Target, a glycosyltransferase: MKVSIVVPCFNEEKTVPLFFDEVEKFKGAHEFEYLFIDDGSKDGTLAAIKKLAAAYPYVRFVSFSRNFGKEAALYAGLQASTGDLVTVMDVDLQDPPELLPEMINR

Starting design, an 84-residue minibinder: EENEFEEEEVSGPAKIYVSKSGKKPILIVLLDDRPIFINGYAFVAYAIIDDKGKSLTLYARVKAKSPEEAIKKGKEKILKILNQ

The two are predicted to dock like this:
Amino acid sequence: MKVSIVVPCFNEEKTVPLFFDEVEKFKGAHEFEYLFIDDGSKDGTLAAIKKLAAAYPYVRFVSFSRNFGKEAALYAGLQASTGDLVTVMDVDLQDPPELLPEMINR
Amino acid sequence: EENEFEEEEVSGPAKIYVSKSGKKPILIVLLDDRPIFINGYAFVAYAIIDDKGKSLTLYARVKAKSPEEAIKKGKEKILKILNQ
Repeated sequence: MKVSIVVPCFNEEKTVPLFFDEVEKFKGAHEFEYLFIDDGSKDGTLAAIKKLAAAYPYVRFVSFSRNFGKEAALYAGLQASTGDLVTVMDVDLQDPPELLPEMINR
Repeated sequence: EENEFEEEEVSGPAKIYVSKSGKKPILIVLLDDRPIFINGYAFVAYAIIDDKGKSLTLYARVKAKSPEEAIKKGKEKILKILNQ
């Protein structure tokens, strides 16, 4: 089963790699697809996302030319998603990523 | 009876499914009866809640042409996936 993880990002250059490392711990046997949505960041957020996408074929992204807000980022992520389930996670891990394996590994 | 989840009786448009066994997730809640439609797919939003009250939002991605079809297929998909 494939899970698409939509990650809206705005000026989160340090947080992007930390988020990826943390969520990867809960991958288990399921297929993950990361969809980072760079919402017009002005720092190194897009560069950090591109590093991940170059290293991991299941990491994809959409980059906006300017900030359009989280609802636009969600819509773009849903549009690009291919998973059976789609979740949206804040890049700061306010949503508990450990729930994914507990609920989908049943 | 084979289903892990029972639908609770609620007033209004909410749909709540409760785990029969108490295994996680213990609740599945339909968050909005108006699915998001993009490119022939509908995204039906559910909250999945564990035994400690922590929750995650999941969208069931289904091919559908109407809200009613999307909610029906979304329910079937989310319950099937979480029943395994």

The site centers on target strand L85–V88. One helix presents L74, Y75, L78 and Q79, another presents L99, L100, M103 and I104, and loop S81–D84 leads into the strand. The binder's sixth strand pairs with it edge to edge. All structures and binding outcomes here are computed, with nothing measured at the bench. Replacements are always in the binder.

The first step is Y59→H + I81→F. Y59, on the pairing strand, packs against target L74, L78 and V86, while helical I81 touches target M1 and L85. Predicted binding is essentially unchanged, so the starting design stays. Histidine keeps the backbone pairing but loses target L74, and phenylalanine adds target H30 and I104. These may offset each other.

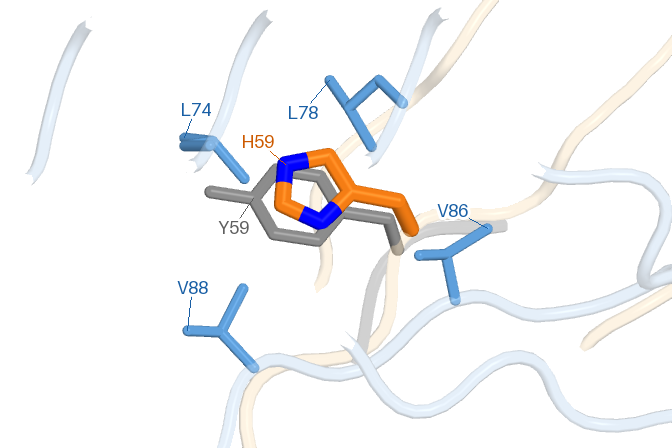
Y59→H beside target L74, L78, V86 and V88, with the old side chain gray, the new one orange and the target blue. In every panel, a dashed line is a polar contact in that particular model; the text follows the consensus of the predictions, so the two can differ.

Next is I38→L + L82→K. I38, on the fourth strand, lies against target Y75, L78 and Q79, and helical L82 against target M103. The variant is predicted to bind as well as the start and is not kept. Leucine retains only target L78. Lysine still reaches target M103, probably with its aliphatic stem, and adds a backbone hydrogen bond to target E102.

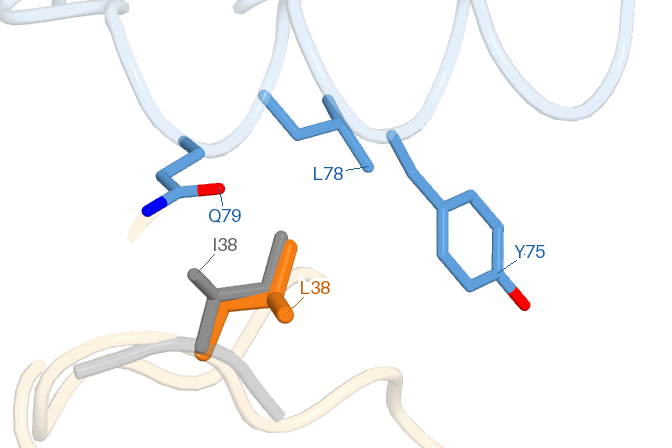
I38→L with target Y75, L78 and Q79.

S11→P + L27→I changes a loop residue and a third-strand residue, neither in steady contact with the target. The computed effect is favorable, making this the best design so far. The new residues make no steady contact either, so the interface offers no explanation. Proline can stiffen a loop and isoleucine suits strands, so either might steady the fold.

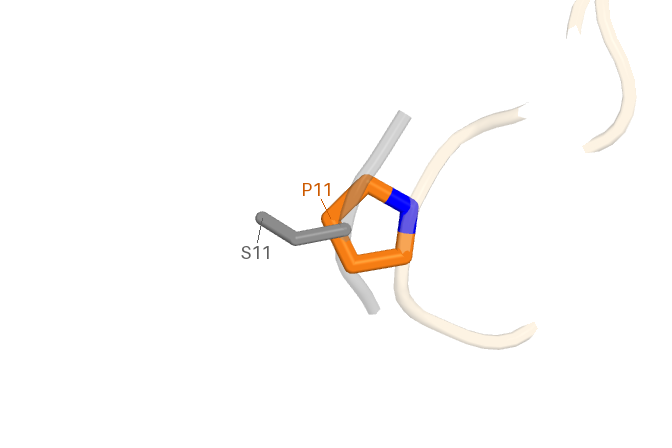
S11→P, with no target residue near enough to draw.

In K24→S + Y46→F, loop residue K24 has a backbone hydrogen bond to target R106, and strand residue Y46 has no lasting target contact. The binder is expected to bind just as tightly, and neither replacement is retained. S24 loses the bond and F46 gains nothing, suggesting that this peripheral link contributes little.

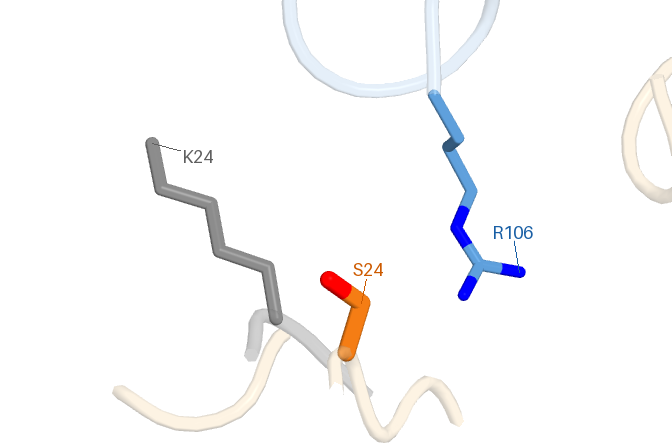
K24→S near target R106.

Then comes F5→H + R61→Q. F5, on the first strand, grazes target R106. R61, on the pairing strand, packs on target T82, hydrogen-bonds to the backbone of target S81 and T82, and pairs with target D84. The replacements loosen the predicted grip and are dropped. Glutamine keeps the pairing but trades the other contacts for a bond to the backbone of target G83, and binder K77 stops packing on target D84. The shorter side chain may fit this loop less well, though H5 also loses its faint contact.

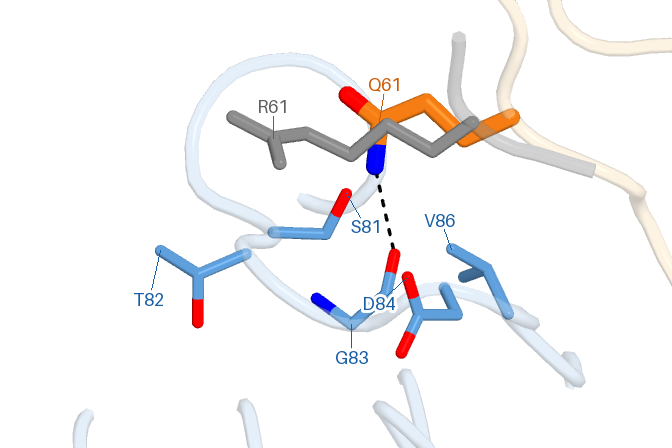
Position 61, R61→Q, with target S81–D84 and V86.

I38→M + R61→V alters the contact with target Y75, L78 and Q79 along with the arginine at the target loop. Predicted binding falls relative to the best design so far. Methionine keeps isoleucine's partners. Valine pairs with and packs on target D84 but leaves S81 and T82, and binder K77 loses its salt bridge to D84. That makes position 61 the likelier cause.

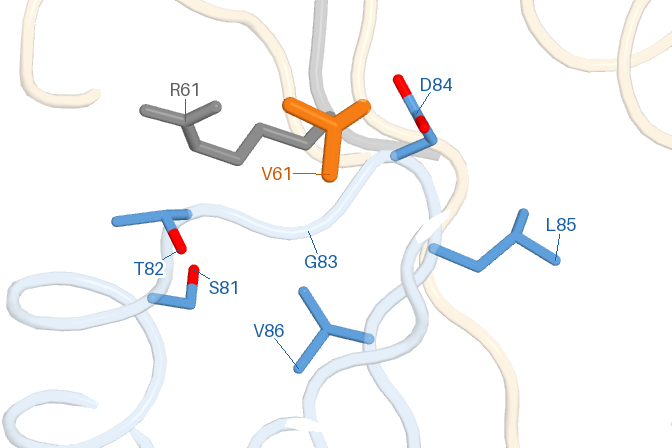
R61→V alongside target S81–V86.

L56→E + T57→V sits on the pairing strand, where L56 covers target L99, L100 and M103 and T57 makes a backbone hydrogen bond to target T87. The variant is modelled as an equally good binder and is not adopted. Valine preserves that bond. Glutamate packs on target P97 and L99 and hydrogen-bonds to the backbone of target E98–L100, while binder K54 gains a salt bridge to target D95. Polar contacts plausibly compensate for lost hydrophobic packing.

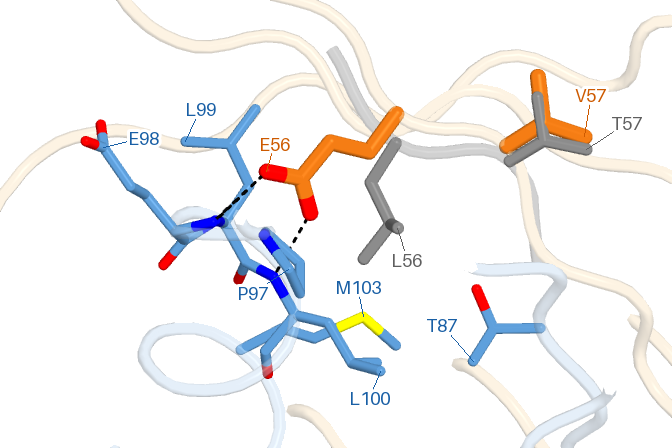
L56→E + T57→V with target T87, P97–L100 and M103.

I27→L + R61→K restores the original leucine at a position away from the target and swaps the arginine at target S81, T82 and D84 for another cation. The predicted effect is detrimental, so both are discarded. Lysine keeps its bonds to target S81 and D84 but loses T82, and binder K77 again stops packing on D84. Charge alone may not substitute for arginine's broad guanidinium group, although undoing I27 could also explain the drop.

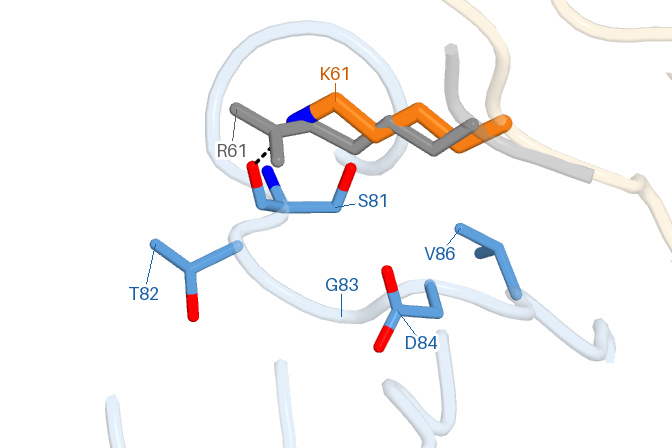
R61→K with target S81–D84 and V86.

L58→Y + R61→I changes the pairing-strand leucine that rests on target T87, together with the same loop-binding arginine. The binder is expected to bind far less tightly. The model cannot place it reliably, so there are no new contacts to read. Isoleucine cannot make arginine's side-chain hydrogen bonds and tyrosine may crowd the strand, but their effects cannot be separated.

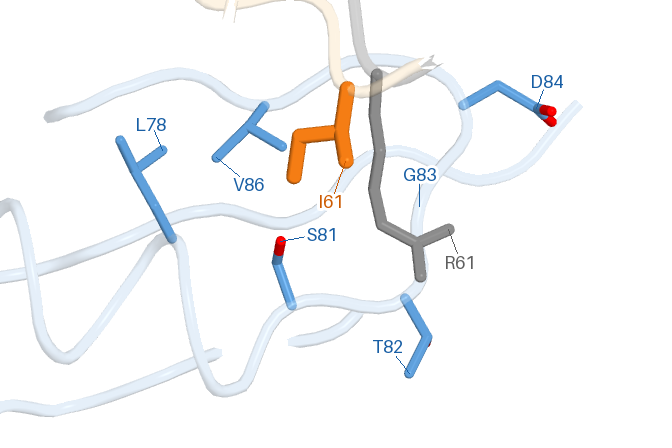
R61→I laid onto the earlier design's pose, with target L78, S81–D84 and V86.

In F43→G + K77→R, fifth-strand F43 packs against target L78 and V86, and helical K77 packs on and salt-bridges to target D84. The pair greatly weakens the predicted grip and is left behind. Arginine preserves the bridge and adds contact with target L85, whereas glycine loses steady contact altogether. Removing the ring from a hydrophobic patch is the probable cost, and glycine may also destabilize the strand.

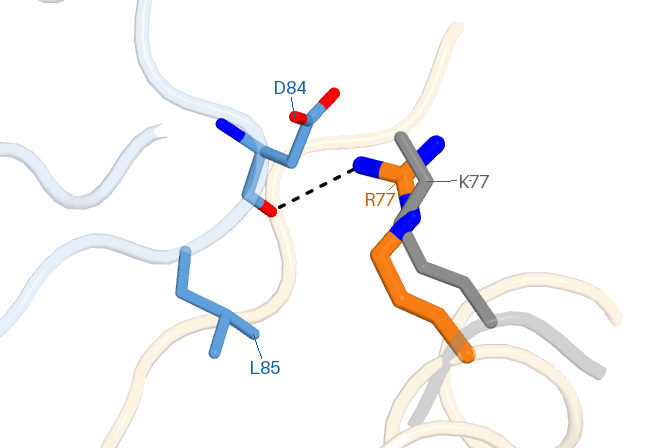
K77→R beside target D84 and L85.

T57→N + Y59→W involves the backbone bond to target T87 and the ring over target L74, L78 and V86. It does essentially nothing to predicted binding and is not carried forward. Both backbone links survive, and tryptophan extends to target V88. Since histidine was also tolerated, position 59 seems to accept rings of different sizes without rewarding extra reach.

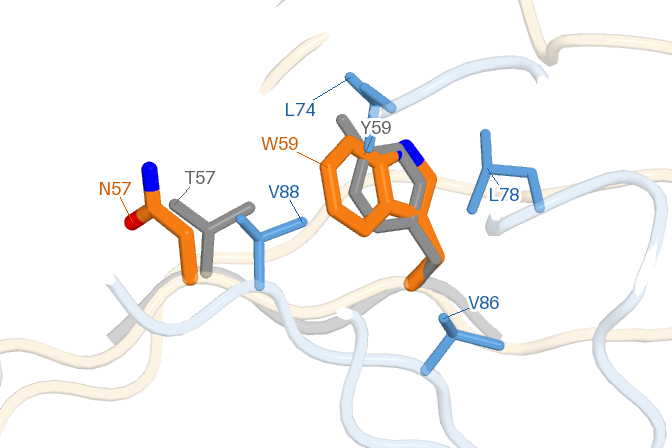
Y59→W + T57→N with target L74, L78, V86 and V88.

I38→L + F43→K changes residues that share target L78, with I38 also touching target Y75 and Q79, and F43 target V86. The variant is predicted to be a much worse binder than the best design so far. Leucine keeps isoleucine's partners this time. Lysine hydrogen-bonds to the backbone of target L78 but loses the ring's packing, and binder I36 and Y59 slip off target L78 and L74, respectively. I38→L was tolerated earlier, which points to a charge being a poor substitute for the ring at 43.

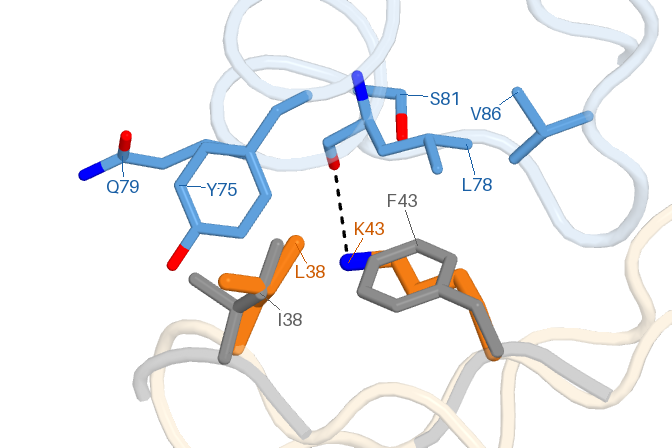
I38→L + F43→K with target Y75, L78, Q79, S81 and V86.

With I26→L + I78→L, the old residues are third-strand I26, against target R106, and helical I78, against target L85. The computed effect is neutral, and the isoleucines stay. L26 adds target M103, while binder L78 only brushes target L85. These similar hydrophobes appear to redistribute packing with no net benefit.

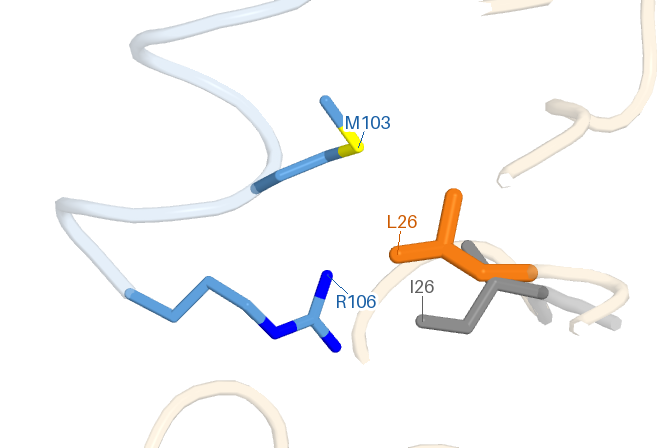
I26→L near target M103 and R106.

F37→G + I48→E replaces fourth-strand F37, which grazes target Y75, and fifth-strand I48, which packs on target M103. The binder is expected to bind much less tightly, and no dependable bound arrangement emerges. Glutamate would put a charge against a nonpolar methionine, and glycine could undermine the binder's sheet. Either might be responsible.

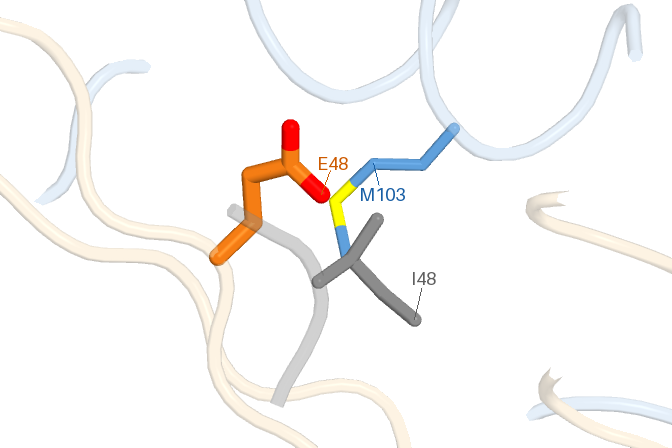
I48→E next to target M103.

In A60→V + N83→S, pairing-strand A60 only skims target D84 and L85, and N83, near the binder's end, has no steady contact. The replacements tighten the predicted grip and join P11 and I27 in the best design so far. Valine packs on target L85. Serine brushes target R106 and binder Q84 now packs on it, while binder R61 gives up its bond to target S81. A strand-favoring valine filling spare room is a plausible reason, though the rearranged tail may contribute.

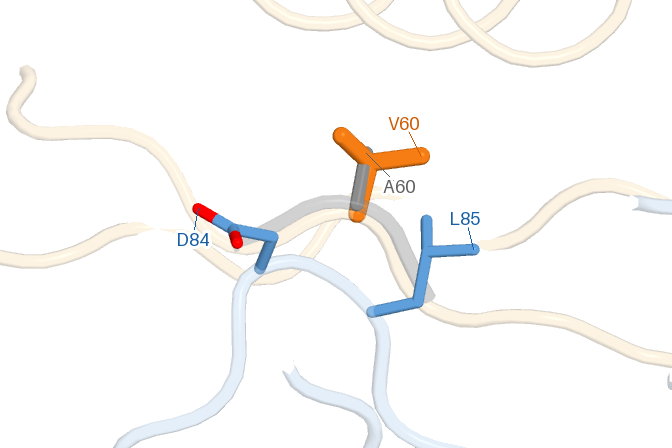
A60→V with target D84 and L85.

F43→V + V60→H changes the ring on target L78 and V86 and the new valine on target L85. Predicted binding drops sharply, so both are discarded. No trustworthy complex is available to inspect. Valine may be too small to cover the ring's patch, consistent with the other losses at 43, but a bulkier, polar histidine at 60 could also disrupt the pairing.

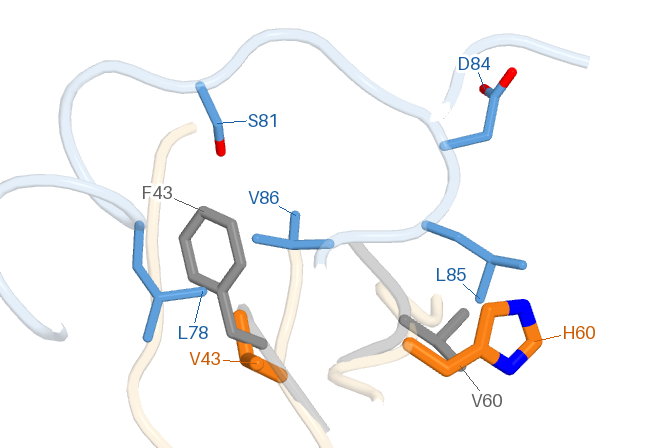
F43→V + V60→H with target L78, S81 and D84–V86.

K24→S + I26→L revisits the binder's contacts with target R106, a backbone hydrogen bond from K24 and packing from I26. The variant is predicted to match the best design so far and is not kept. Serine retains the bond this time, and both new residues pack on target R106, again suggesting a forgiving edge.

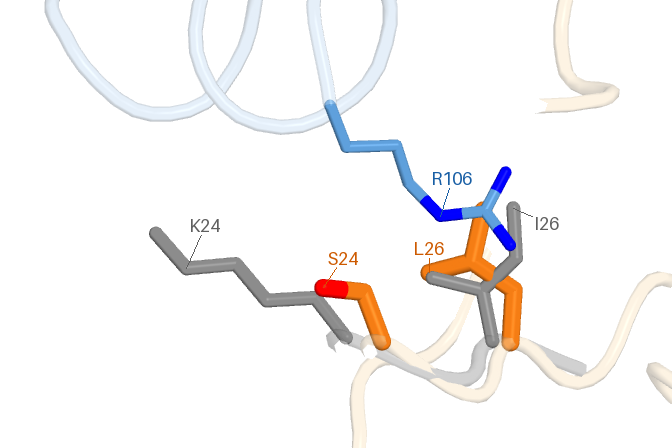
K24→S + I26→L beside target R106.

The best design overall carries S11→P + L27→I + A60→V + N83→S. It has a confidently modelled interface and is predicted to bind far better than the start.

Final design: EENEFEEEEVPGPAKIYVSKSGKKPIIIVLLDDRPIFINGYAFVAYAIIDDKGKSLTLYVRVKAKSPEEAIKKGKEKILKILSQ

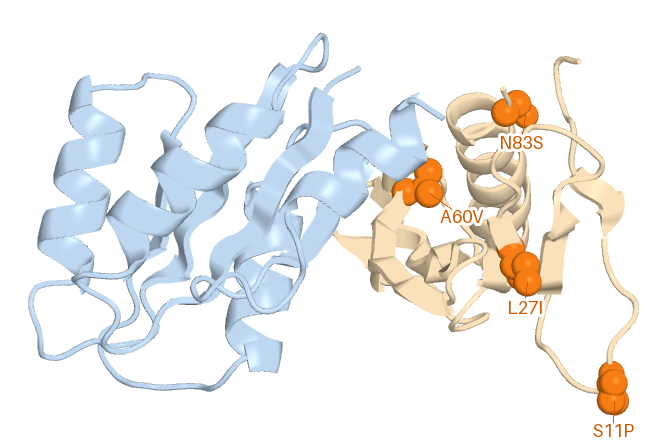
The final complex, with the target pale blue, the binder pale orange and side chains that differ from the start as orange spheres.

For this target, the predictions favor a strand whose backbone at binder positions 57, 59 and 61 bonds to target T87, V86 and D84, flanked by hydrophobic packing. Keep phenylalanine at binder 43 over target L78 and V86, supported by aliphatic residues at 36 and 38 and a ring at 59. Keep arginine at binder 61 against the loop around target T82, with a cation at 77 for target D84. A compact hydrophobe such as valine suits binder 60 against target L85, and isoleucine is the safer choice at 48 against target M103. Retain P11 and I27 together, although neither steadily touches the target.

The predictions leave more freedom at binder 24, 26, 56, 57 and 82. They argue against shrinking or charging 43 and against replacing R61, even with lysine. Glycine at 37, glutamate at 48, tyrosine at 58 and histidine at 60 are also suspect, though each appears only alongside another risky replacement.